The target is HDC06929, a protein from the fruit fly subfamily Drosophilinae; the sequence shown may be a single domain of it. Its binding site spans helices, strands and connecting loops, and the binder is an antibody Fv.

Target sequence: MFPDLPQKPPRTLRYVEKAFDLVKSKKHVRDVVILNESGHPVMSTMDREDAVQFSGPFQAIRGRLERGMSKIDPTDELLMLRIRTRTNEVLLVPDSKITLLVVQNAHDYFEK

Starting antibody: VH: EVTLKESGPALVKPTQTLTLTCTFSGFSLATDYWKAGWIRQPPGKALEWLANIDWNDKKKYNPSLKNRLTISKDTSKNQVVLTMTNMDPVDTATYYCARMEAGAYDVWGQGTMVTVSS VL: DIQMTQSPSSLSASVGDRVTITCLASEDIFSNLAWYQQKPGKAPKLLIYAAEYLQSGVPSRFSGSGSGTDYTLTISSLQPEDFATYYCQQRYSSSLTFGGGTKVEIK

On the target, the site includes a helix bearing F20 and K24, a strand bearing R30 and D31, and a stretch from S44 to D47 that leads into a helix with R48, E49, D50 and Q53. Antibody residues are marked HC (heavy chain) or LC (light chain) and numbered sequentially along each chain; unmarked residues are the target's.

All structures and outcomes here are computed, with nothing measured in a laboratory. Each variant is compared with its parent, the best design so far.

What does LC Y49→V + LC Y92→R do, in the framework and CDR-L3?

Prediction: The pair is expected to hurt, and the parent stays. LC Y49 rested against K24, while LC Y92 lay against R48 and shared a backbone hydrogen bond with it. The variant cannot be placed reliably, but an arginine facing R48 plausibly trades packing for repulsion.

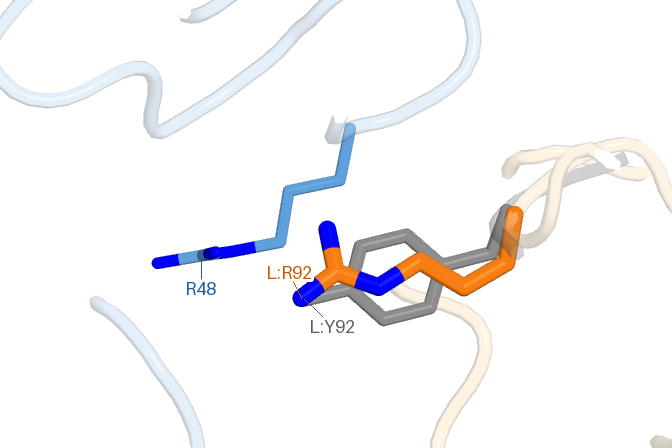
LC Y92→R near R48, with the old side chain gray, the new one orange and the target blue. Dashes in these pictures mark polar contacts in a single prediction; the text goes by what most predictions agree on, which may be fewer bonds.

How does HC K58→S + LC N32→G fare, in CDR-H2 and CDR-L1?

Prediction: By the model, this variant is far less likely to bind and is dropped. HC K58 formed a salt bridge with D50 and a hydrogen bond to Q53, whereas LC N32 only grazed S44 and M46. No dependable complex emerges. Serine lacks lysine's reach and charge, though glycine may also loosen its loop.

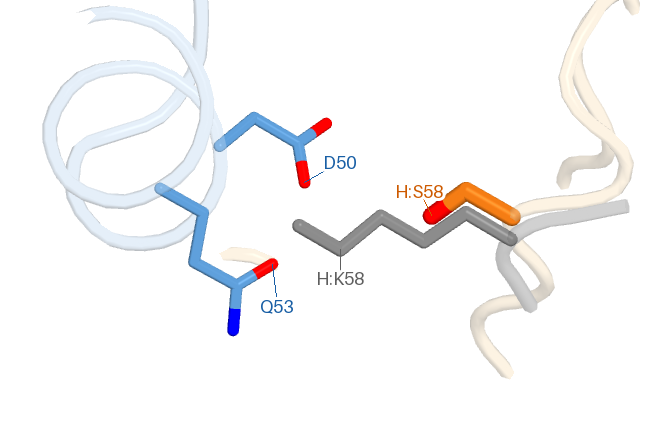
HC K58→S beside target D50 and Q53.

What follows from HC K58→N + LC R91→A, in CDR-H2 and CDR-L3?

Prediction: Predicted binding is greatly reduced, so the parent stands. Asparagine cannot form the salt bridge to D50, and alanine cannot reproduce the hydrogen bonds from LC R91 to the backbone of S44, T45 and M46. The new arrangement is uncertain, and neither mutation can be blamed alone.

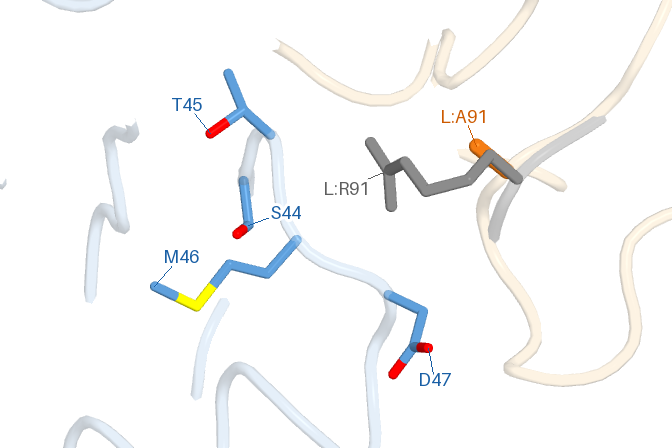
LC R91→A laid onto the parent's pose, with target S44, T45, M46 and D47.

What about HC Y33→F + LC Y92→L, in CDR-H1 and CDR-L3?

Prediction: These mutations are expected to hurt badly and are discarded. HC Y33 nestled among R30, D31, N88 and V103 and hydrogen-bonded to D31. Phenylalanine lacks its hydroxyl, while leucine removes the flat ring beside R48. Either loss could matter, but there is no trustworthy structure to check.

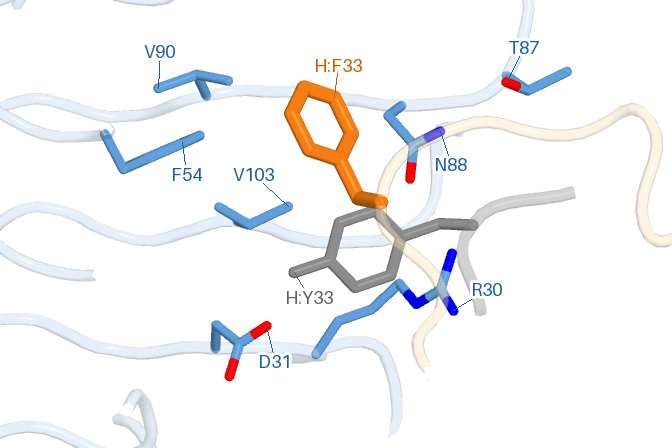
HC Y33→F among target residues including R30, D31, N88 and V103.

How does LC F30→L + LC E52→K compare, in CDR-L1 and CDR-L2?

Prediction: Predicted binding is improved, and this becomes the parent. Neither position had a steady contact before. LC L30 still has none, but LC K52 forms a salt bridge with E17, while LC Y49 leaves K24. Reversing the charge near an acidic residue is the likeliest benefit, though it is not tested alone.

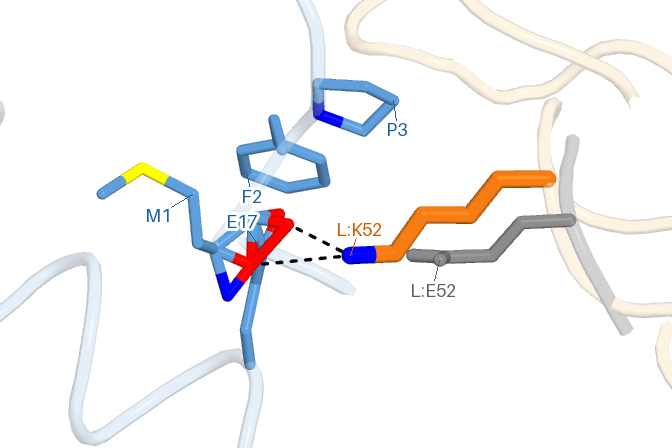
LC E52→K with target E17, M1, F2 and P3.

What happens with HC K60→N + HC E101→W, in CDR-H2 and CDR-H3?

Prediction: Binding becomes much less likely, by the model, and neither mutation is kept. HC K60 formed salt bridges with D47, E49 and D50, and HC E101 paired with R30. The model finds no convincing fit. Removing a positive charge from the acidic patch probably costs something, and tryptophan may be too bulky beside R30.

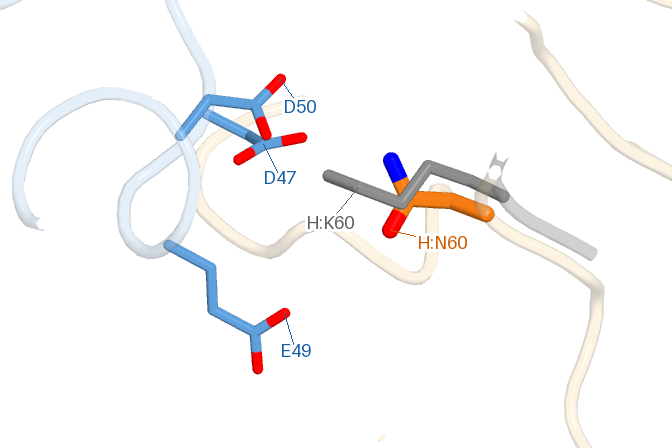
HC K60→N facing target D47, E49 and D50.

What is the effect of HC D54→H + HC A102→L, in CDR-H2 and CDR-H3?

Prediction: The pair is expected to help and is carried forward. HC A102 only skimmed the surface, but leucine settles against R30, D31 and T45 and makes a backbone hydrogen bond with R30. HC H54 brushes D50, where aspartate had no steady contact, and LC N32 gains hydrogen bonds to the backbone of S44 and M46. Fuller packing and less negative charge near D50 may both contribute.

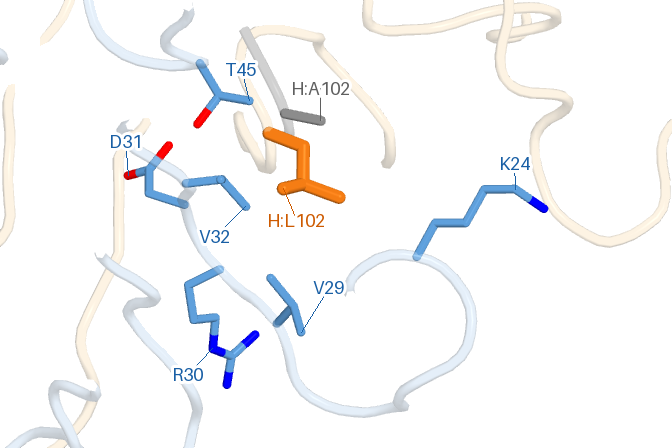
HC A102→L with target residues including R30, D31 and T45.

How does HC Y33→V + LC N32→F fare, in CDR-H1 and CDR-L1?

Prediction: Predicted binding is reduced, and the parent remains. HC V33 hardly reaches R30, giving up tyrosine's packing and its hydrogen bond to D31. LC F32 lies against M43 and S44 but loses asparagine's bonds to the target backbone. The antibody shifts and HC W34 engages R30 and D31, apparently without making up the loss.

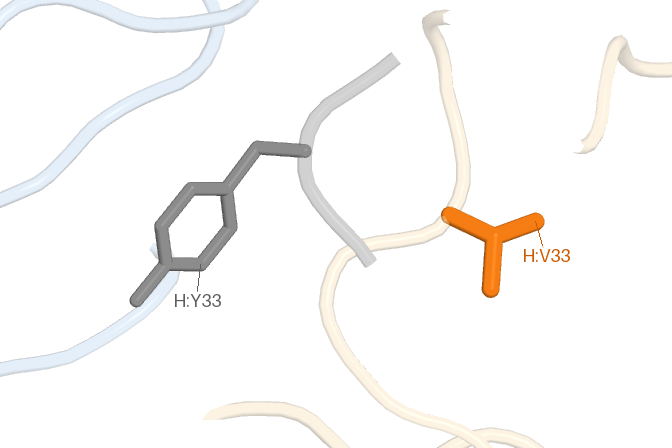
HC Y33→V, with the parent laid onto the variant's pose.

What does LC Y53→Q + LC R91→G do, in CDR-L2 and CDR-L3?

Prediction: This variant is more likely to bind, by the model, and becomes the parent. LC Q53 still rests on F20. LC G91 gives up the salt bridge that arginine made with D47 in the parent, yet LC E27 now pairs with R48, and LC L30 meets P41 and M43. Smaller side chains may let CDR-L1 settle closer.

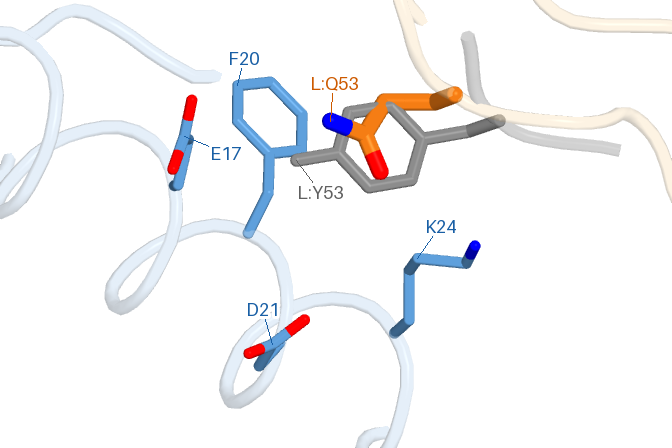
LC Y53→Q beside target E17, F20, D21 and K24.

What comes of HC D32→Y + LC Q53→Y, in CDR-H1 and CDR-L2?

Prediction: Predicted binding is sharply reduced, so both are left behind. The restored LC Y53 touches F20 and K24 and hydrogen-bonds to the E17 backbone, while HC Y32, like the aspartate, makes only glancing contact. However, HC Y33 loses its hold on D31, and HC R99 approaches the like-charged R30. These indirect costs seem to outweigh the added contacts.

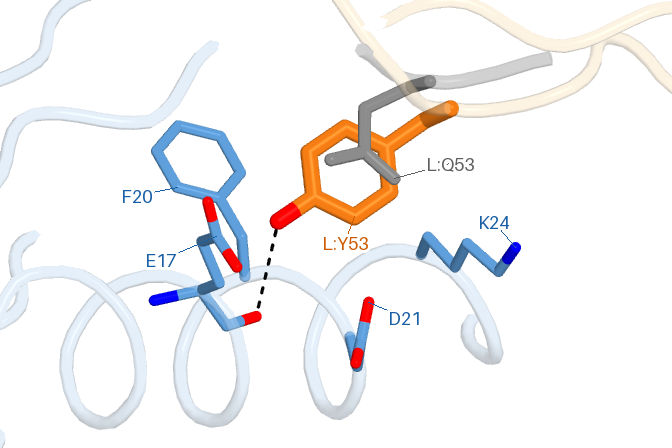
LC Q53→Y beside target E17, F20, D21 and K24.

How does HC G103→Q + LC S31→K compare, in CDR-H3 and CDR-L1?

Prediction: It is expected to hurt severely and is not kept. HC Q103 reaches M46 and D47, where glycine made little contact, while LC K31 exchanges serine's packing on M43 for a faint touch of E17. The antibody moves, breaking the bonds from HC E101 and HC L102 to R30. One or both positions may lack room for a long side chain.

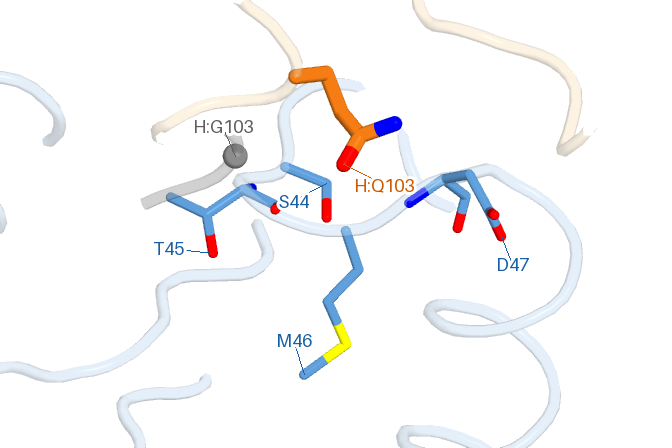
HC G103→Q along target S44, T45, M46 and D47.

What about HC K58→R + LC K52→N, in CDR-H2 and CDR-L2?

Prediction: The model makes binding less likely, and the parent stays. HC R58 preserves the links to D50 and Q53 and adds a salt bridge to E49, but LC N52 loses E17. That missing charge pair is the more evident cause.

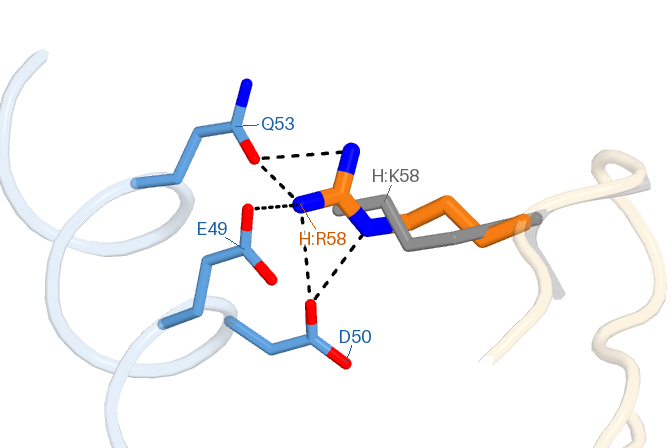
HC K58→R near target E49, D50 and Q53.

What follows from HC F27→W + LC K52→R, in CDR-H1 and CDR-L2?

Prediction: Predicted binding is essentially unchanged, so the parent is retained. LC R52 keeps the salt bridge with E17 and also leans on L13. HC F27 scarcely met R30, and tryptophan has no steady contact. Either positive side chain appears to serve opposite E17.

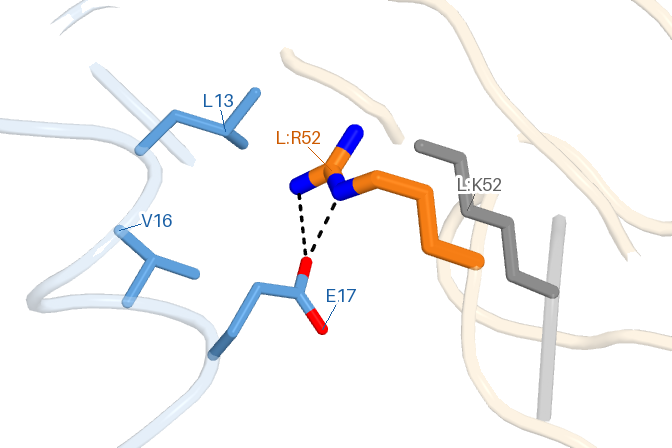
LC K52→R with target L13, V16 and E17.

What is the effect of HC K35→R + HC E101→I, in CDR-H1 and CDR-H3?

Prediction: The variant is about as likely to bind, by the model, and is not adopted. HC R35 maintains the salt bridge to D31 and adds a hydrogen bond to the T45 backbone. HC I101 still lies against R30 without pairing with its charge. That salt bridge may be dispensable, or the new arginine may compensate.

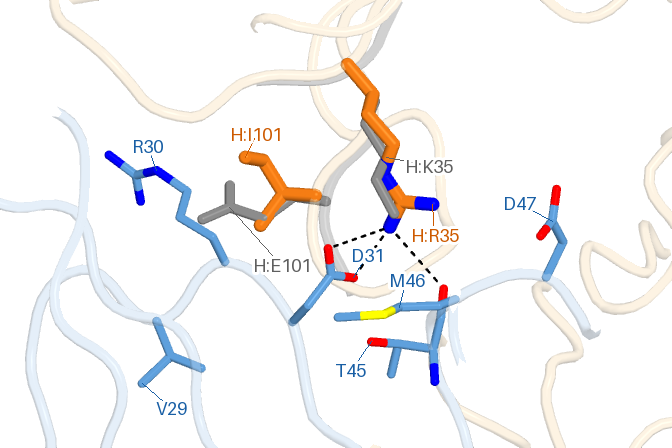
HC K35→R + HC E101→I with target residues including R30, D31 and T45.

How does HC D32→P + LC Y92→R fare, in CDR-H1 and CDR-L3?

Prediction: The mutations are expected to hurt greatly and are dropped. LC Y92 lay against S44, D47 and R48; arginine instead puts a positive charge next to R48. HC P32 loses aspartate's faint contacts. The complex rearranges, and HC Y33, HC K58 and HC K60 lose bonds to D31, Q53 and E49, respectively. Repulsion is a plausible cause, though proline may also distort CDR-H1.

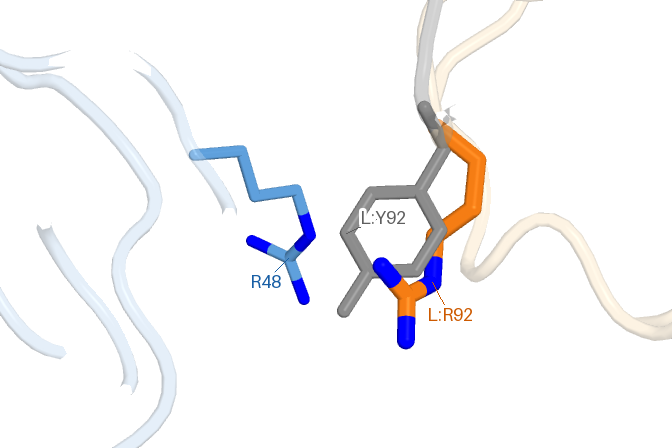
LC Y92→R near target R48, with the parent laid onto the variant's pose.

What happens with HC K35→F + LC L30→E, in CDR-H1 and CDR-L1?

Prediction: Predicted binding is strongly reduced, leaving the parent in place. HC K35 paired with D31, and LC L30 covered P41, V42 and M43 while sharing a backbone hydrogen bond with S44. The variant's placement is unresolved, but the chemistry looks mismatched: a nonpolar ring faces an acid, and an acid faces a nonpolar patch.

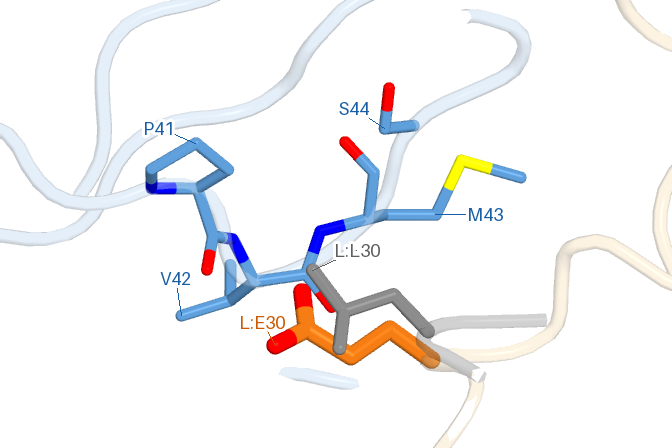
LC L30→E laid onto the parent's pose, with target P41, V42, M43 and S44.

What does HC K35→N + LC Y92→N do, in CDR-H1 and CDR-L3?

Prediction: By the model, binding is far less likely, and the parent stands. No reliable complex is obtained. Asparagine offers neither lysine's charge for D31 nor tyrosine's broad face for S44, D47 and R48, so either loss could explain the result.

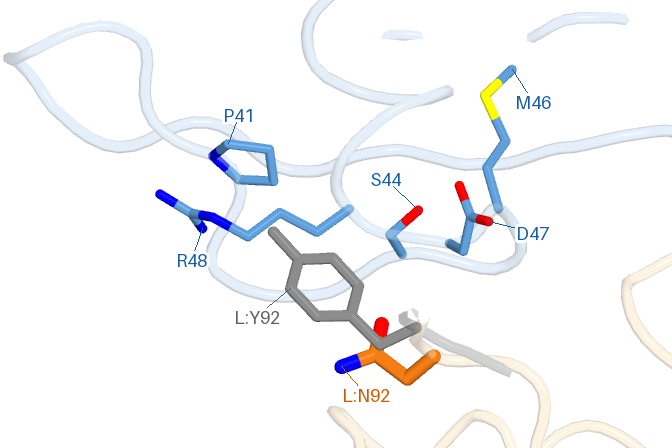
LC Y92→N among target P41, S44, M46, D47 and R48.

The best design overall carries HC D54→H + HC A102→L + LC F30→L + LC E52→K + LC Y53→Q + LC R91→G. Its predicted binding is greatly improved over the start, and its interface is modelled with confidence.

Final antibody: VH: EVTLKESGPALVKPTQTLTLTCTFSGFSLATDYWKAGWIRQPPGKALEWLANIHWNDKKKYNPSLKNRLTISKDTSKNQVVLTMTNMDPVDTATYYCARMELGAYDVWGQGTMVTVSS VL: DIQMTQSPSSLSASVGDRVTITCLASEDILSNLAWYQQKPGKAPKLLIYAAKQLQSGVPSRFSGSGSGTDYTLTISSLQPEDFATYYCQQGYSSSLTFGGGTKVEIK

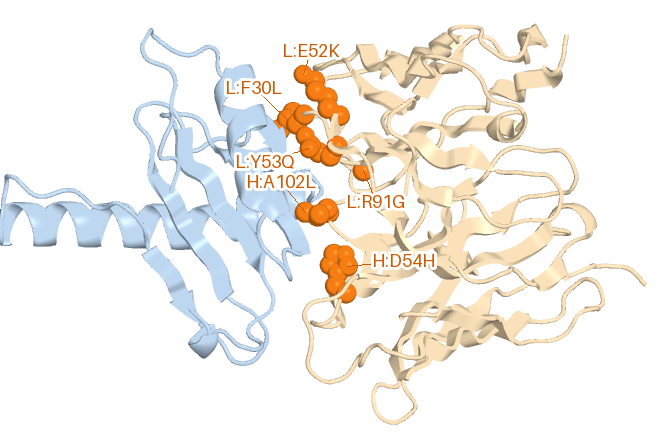
The final complex, with the target pale blue, the antibody pale orange and the mutated side chains as orange spheres.

Because mutations come in pairs, preferences at single positions are inferences. The predictions favor positive side chains opposite the target's acids: HC K35 at D31, HC K58 at D50, HC K60 at D47, E49 and D50, and LC K52 at E17. Arginine appears acceptable in place of HC K35 or LC K52. The salt bridge from HC E101 to R30 seems more negotiable.

They also favor tyrosines, with HC Y33 at R30 and D31 and LC Y92 against R48, and leucines, with HC L102 beside R30 and T45 and LC L30 on the nonpolar patch from P41 to M43. Polar LC N32 suits the exposed backbone from S44 to M46, while LC A50 and LC Q53 cover F20. Small residues at HC G103, LC S31 and LC G91 appear to leave room for this fit.

The predictions argue against neutralizing those lysines, replacing those tyrosines, or placing a positive charge beside R48 or an acid on the nonpolar patch. They also disfavor added bulk that gains a local contact while disturbing the hold on R30 and D31.